Researcher: How does a binder grip a surface where glycines and alanines offer little side chain to hold, and hydrophobic groups lie among charged ones? That is the problem at this site on 6,7-dimethyl-8-ribityllumazine synthase from Ferrimicrobium.

The target sequence is: MAGYEEVHGQGDRSGYEELTGQLHAFPGDRFAIVASEFNQVIVDPLLAGARAGFHTVGVSDSALTVVWVPGALEIAGAIHQLLVSRSVTGVVALGAVVRGETSHYDVVVNQSASQLMTLAATSEIPIVNGVLTVENIEQGLNRAGGKDGNKGFDAALSLVRLVDLYRRMVKE

The starting design, a 77-residue minibinder with three helices, is: SYEEALQFLYDRGERYDVFGTDEPAEKTYEAVISAYEEYKKVLDETDDLGEIARAQDNFAGAIDNFSDDLNRLAAAQ

Modeller: Every structure and outcome here comes from a computational prediction, not from an assay. Each round makes swaps in the binder and is compared with the working design, the best one so far.

Researcher: What does A60F/D64F, on helix 3, do?

Modeller: It ranks far better and becomes the working design. A60 only grazes the target's A52, whereas F60 lies against A48, G49, A52, N150 and F153. F64 keeps the aspartate's contact with target H55 and adds R51 and A52. Small target residues probably leave room for a ring to bury itself close to the backbone, though the two swaps come together and neither can take sole credit.

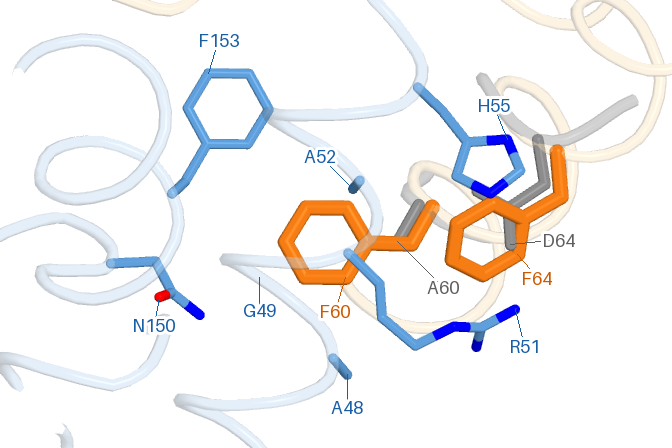
A60F/D64F beside target A48, G49, R51, A52, H55, N150 and F153, with old side chains gray, new ones orange and target residues blue. These views use one predicted model apiece and draw its polar contacts as dashes; the description keeps to bonds found in a majority of the models.

Researcher: And F8V, on helix 1?

Modeller: Predicted affinity rises, so V8 joins the two new phenylalanines in the working design. F8 touches target L23 and V57, while valine keeps L23 and trades V57 for T56. Elsewhere, binder I52 gains contact with target G146 and K147. The smaller side chain may let the helices settle more snugly.

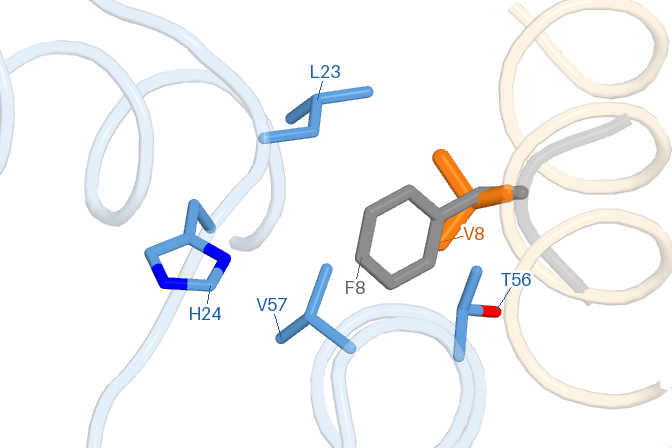
F8V with target L23, H24, T56 and V57.

Researcher: What about Y2A/I63D, on helices 1 and 3?

Modeller: That ranks far worse and is dropped. The variant cannot be placed reliably on the target, so its contacts are unknown. Beforehand, Y2 rests against target F153, and I63 skims A52, H55, T56 and F153. Losing an aromatic contact could hurt, as could partly burying a carboxylate, which is costly to strip of water.

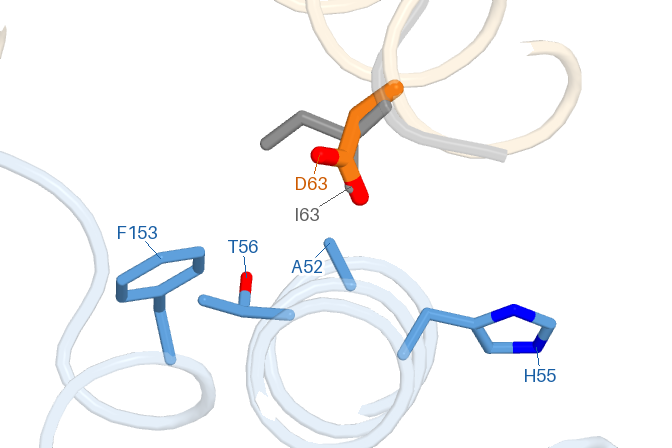
I63D laid onto the earlier design's pose, near target A52, H55, T56 and F153.

Researcher: How does F64L fare?

Modeller: It ranks about the same, and F64 stays. Leucine keeps the contacts with target A52 and H55 but loses R51. This suggests that a nonpolar side chain can serve here without being aromatic.

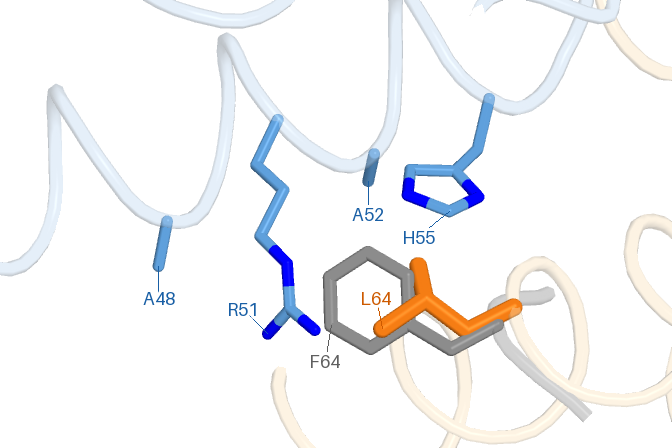
F64L beside target A48, R51, A52 and H55.

Researcher: And F64Y/S67L, about a helical turn apart?

Modeller: Predicted affinity falls, so neither is kept. Tyrosine retains the ring's packing and adds hydrogen bonds to target R51 and the backbone of A52. L67 still touches target H55 but loses serine's hydrogen bond to its backbone. The new bonds may not repay the cost of taking the hydroxyl out of water, or leucine may fit poorly at 67.

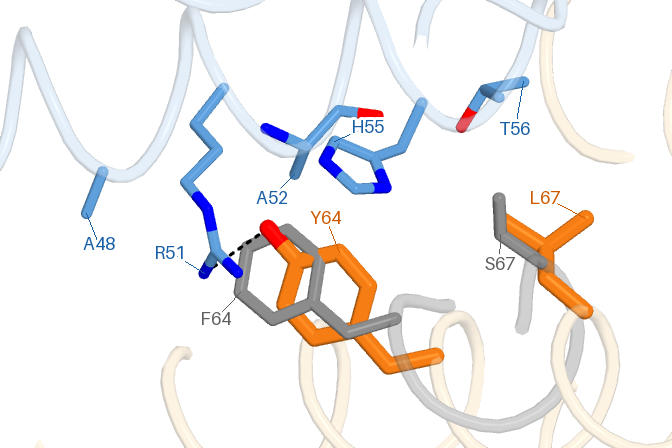
F64Y/S67L with target A48, R51, A52, H55 and T56.

Researcher: What happens with E4L/L9N, both on helix 1?

Modeller: The pair ranks worse and is set aside. Position 4 exchanges its salt bridge to target R161 for packing against target Y4 and L23. N9 hardly reaches target T56, where L9 sits in contact. Either loss could matter, and a polar amide is probably a poor substitute for leucine against threonine's methyl group.

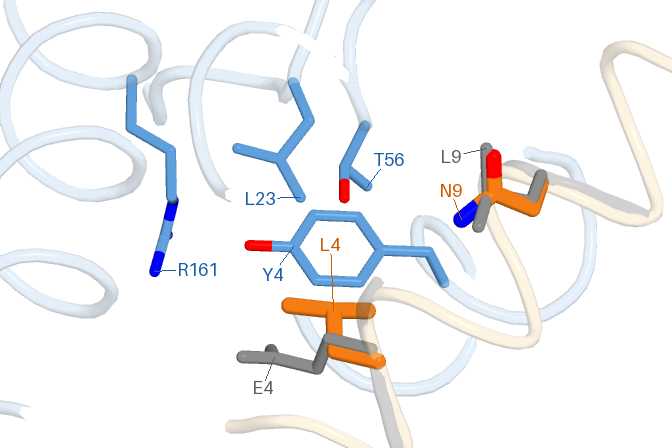
E4L/L9N near target Y4, L23, T56 and R161.

Researcher: What comes of Q56E, on helix 3?

Modeller: Predicted affinity holds steady, and Q56 remains. Both side chains touch target G145, and glutamate hydrogen-bonds to N150 where glutamine simply rests against it. The charge seems tolerated, but the added bond brings no clear advantage.

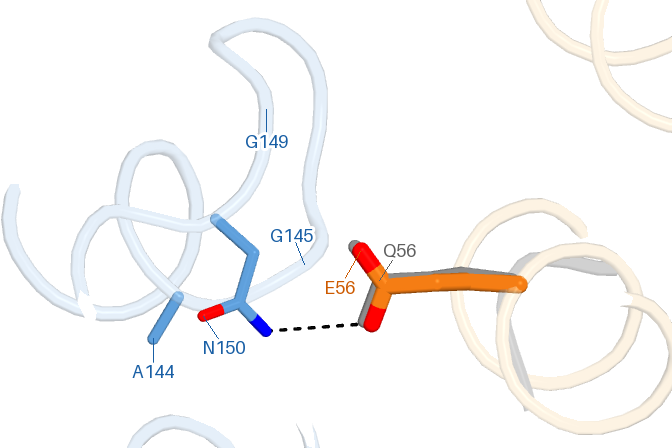
Q56E with target A144, G145, G149 and N150.

Researcher: And Y39L/Q56Y, on helices 2 and 3?

Modeller: The ranking hardly moves, so the working design stands. Y39 brushes target G146 and G149, while leucine has no lasting contact. Y56 keeps target G145 and meets G149 in place of N150. Position 56 appears to accept quite different chemistry beside this glycine-rich loop, although the swaps could offset each other.

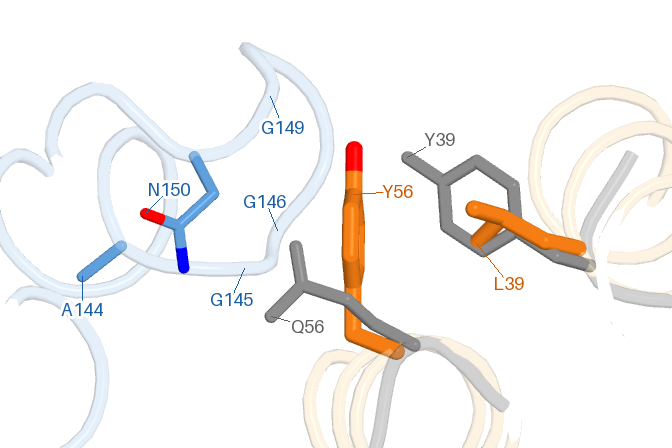
Y39L/Q56Y beside target A144, G145, G146, G149 and N150.

Researcher: What does I33K/E37D, on helix 2, do?

Modeller: It ranks level with the working design and is not carried forward. Neither position holds a contact with the target before or after, which probably explains why even replacing a hydrocarbon side chain with a charged one goes unnoticed.

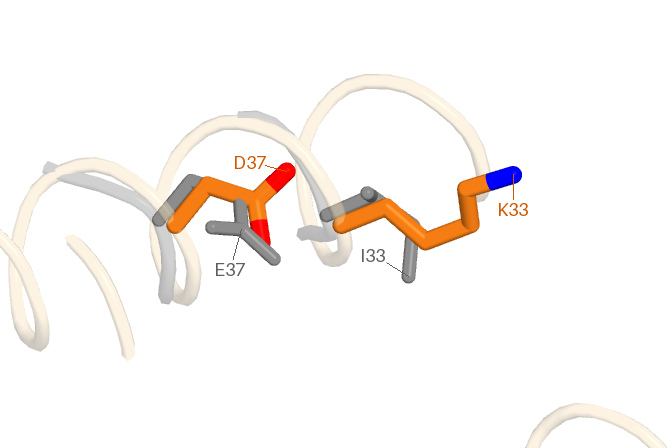
I33K/E37D, with no target residue close enough to draw.

Researcher: How about R15F/K41R, on helices 1 and 2?

Modeller: Predicted affinity is essentially unchanged, and neither is adopted. R15 only just reaches target H24, and phenylalanine finds no steady partner. Position 41 stays positive and has no stable contact either way. A ring presumably helps only where it has a surface to cover.

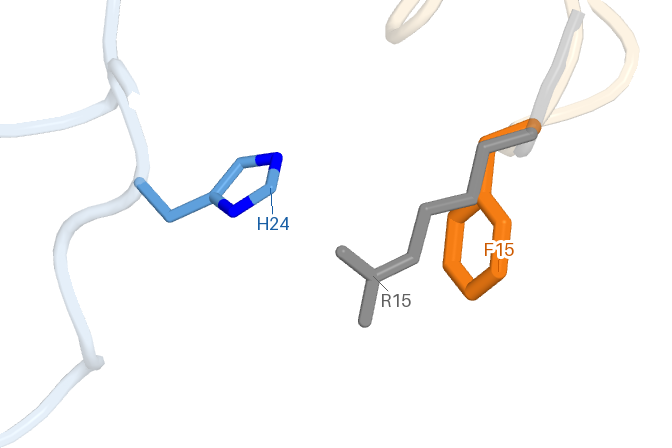
R15F near target H24.

Researcher: What is the result of S67D?

Modeller: It is about a tie, so S67 stays. Serine hydrogen-bonds to the backbone of target H55, whereas aspartate bonds to its side chain, and both lie against that residue. One small polar group appears to stand in for another.

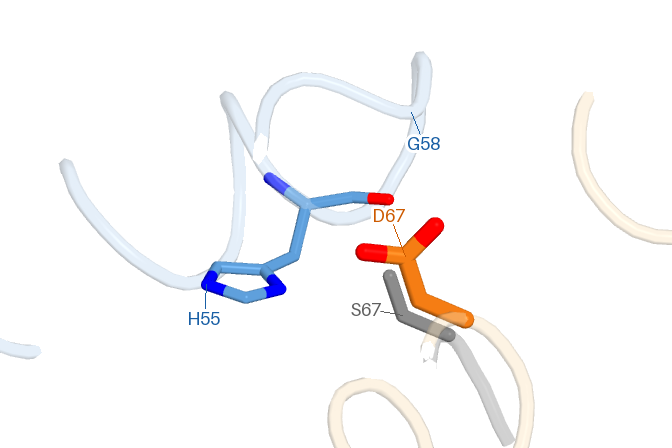
S67D with target H55 and G58.

Researcher: And R12L/I52L, on helices 1 and 3?

Modeller: The rank is much the same, and neither swap is retained. R12's hydrogen bonds to the backbone of target H55 and T56 give way to leucine packing against V57. L52 keeps isoleucine's contact with target G146 but loses K147. New packing may compensate, or arginine's bonds may be worth little when water can supply similar ones.

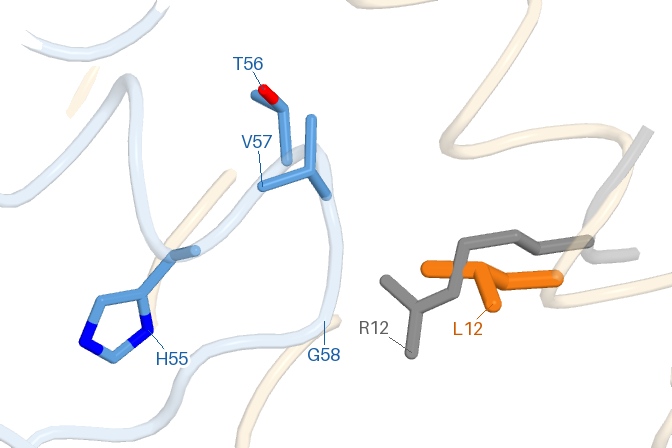
R12L beside target H55, T56, V57 and G58.

Researcher: What about L43V, late in helix 2?

Modeller: There is no real change in predicted affinity, and L43 remains. Both residues touch target K147 and hydrogen-bond to it through their own backbone. That bond needs no particular side chain, which may be why shortening this one is tolerated.

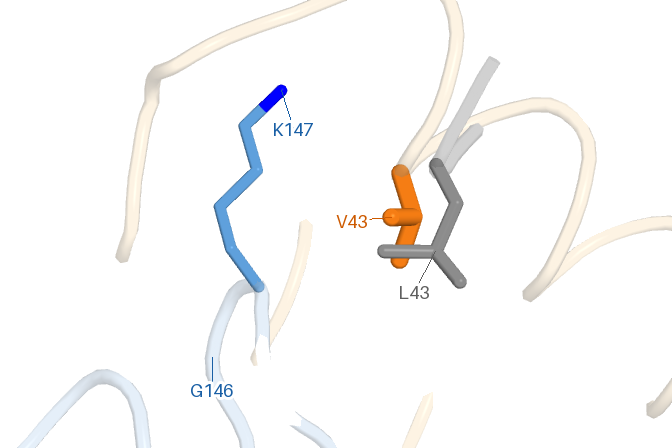
L43V with target G146 and K147.

Researcher: How does E4I/D47S, in helix 1 and the loop before helix 3, turn out?

Modeller: It ranks about equally, leaving the working design as it is. The salt bridges from E4 to target R161 and from D47 to target K147 both vanish. I4 merely grazes target L23, and S47 has no steady contact. These charge pairs seem dispensable, which points toward L9N as the trouble in E4L/L9N without isolating it.

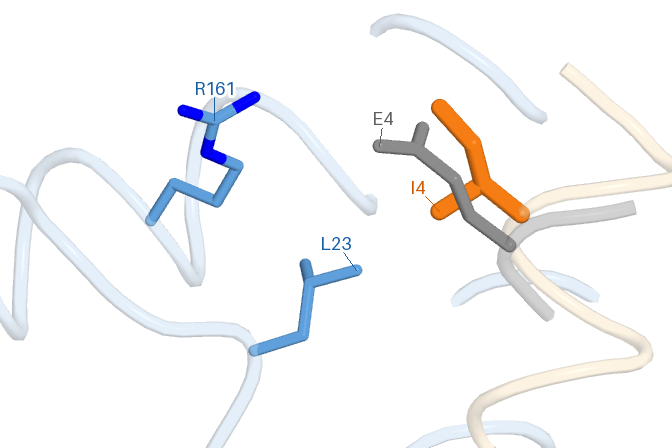
E4I near target L23 and R161.

Researcher: And Y2Q/F60Q?

Modeller: Predicted affinity falls, and both aromatic residues stay. Q2 scarcely meets target F153, against which tyrosine packs. Q60 keeps only target A52, losing A48, G49, N150 and F153. Flexible, polar glutamines probably cover this largely nonpolar patch less well than rings, though the loss cannot be divided between the swaps.

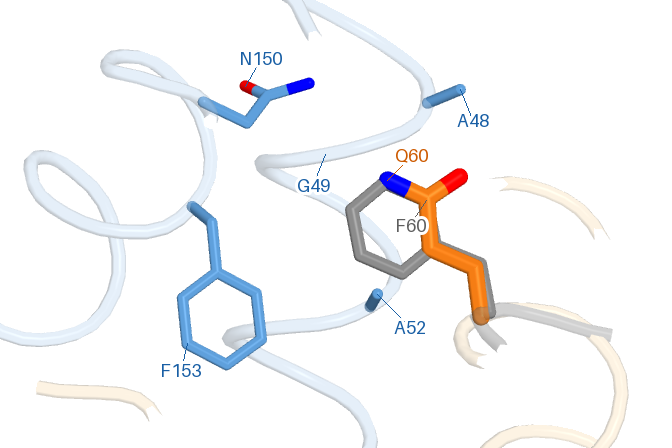
F60Q with target A48, G49, A52, N150 and F153.

Researcher: What does I52V do?

Modeller: It ranks about the same, and I52 is kept. Isoleucine sits against target G146 and K147, while valine, one carbon smaller, only skims G145 and G146. Close packing from this position seems to contribute little.

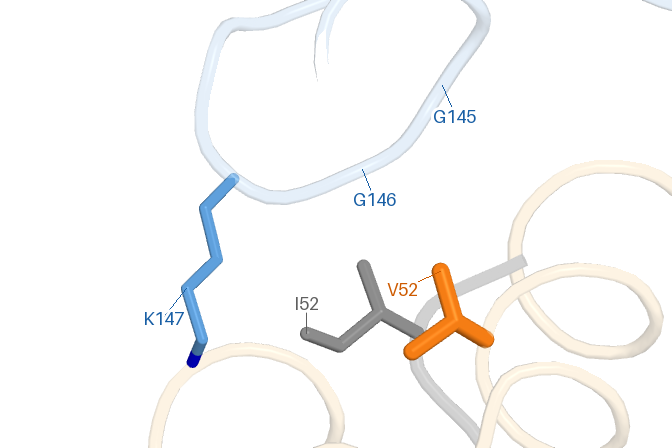
I52V beside target G145, G146 and K147.

Researcher: Which design is best overall?

Modeller: The one carrying F8V/A60F/D64F, which ranks far better than the start and has a confidently predicted interface.

Its sequence is: SYEEALQVLYDRGERYDVFGTDEPAEKTYEAVISAYEEYKKVLDETDDLGEIARAQDNFFGAIFNFSDDLNRLAAAQ

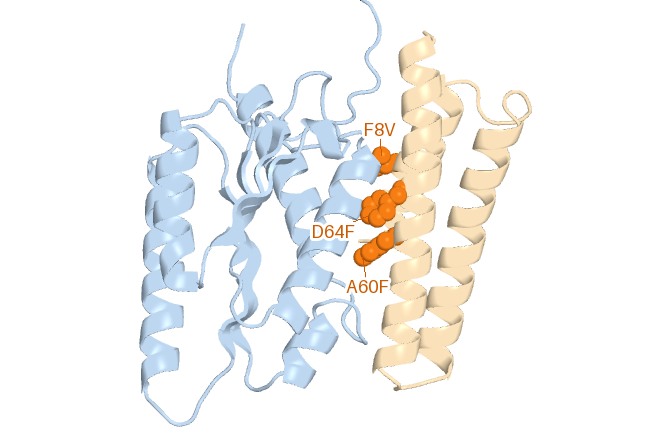
The whole final complex, with the target pale blue, the binder pale orange and side chains that differ from the start as orange spheres.

Researcher: So what does this target want from a binder?

Modeller: The predictions favor large nonpolar side chains on helix 3: a phenylalanine at 60 to cover the target's A48, G49 and A52 beside F153, and phenylalanine or leucine at 64 against A52 and H55. On helix 1 they prefer valine to phenylalanine at 8, next to target L23 and T56. With less certainty, since the losses come from paired swaps, they support tyrosine at 2, leucine at 9, isoleucine at 63 and a small polar residue at 67.

The salt bridges from binder positions 4 and 47 look optional, and positions 12, 43, 52 and 56 tolerate the swaps tried. The predictions mainly argue against putting small, polar or charged side chains in place of the hydrophobic ones facing the target's A52, T56 and F153, and against assuming that an extra hydrogen bond will improve a design.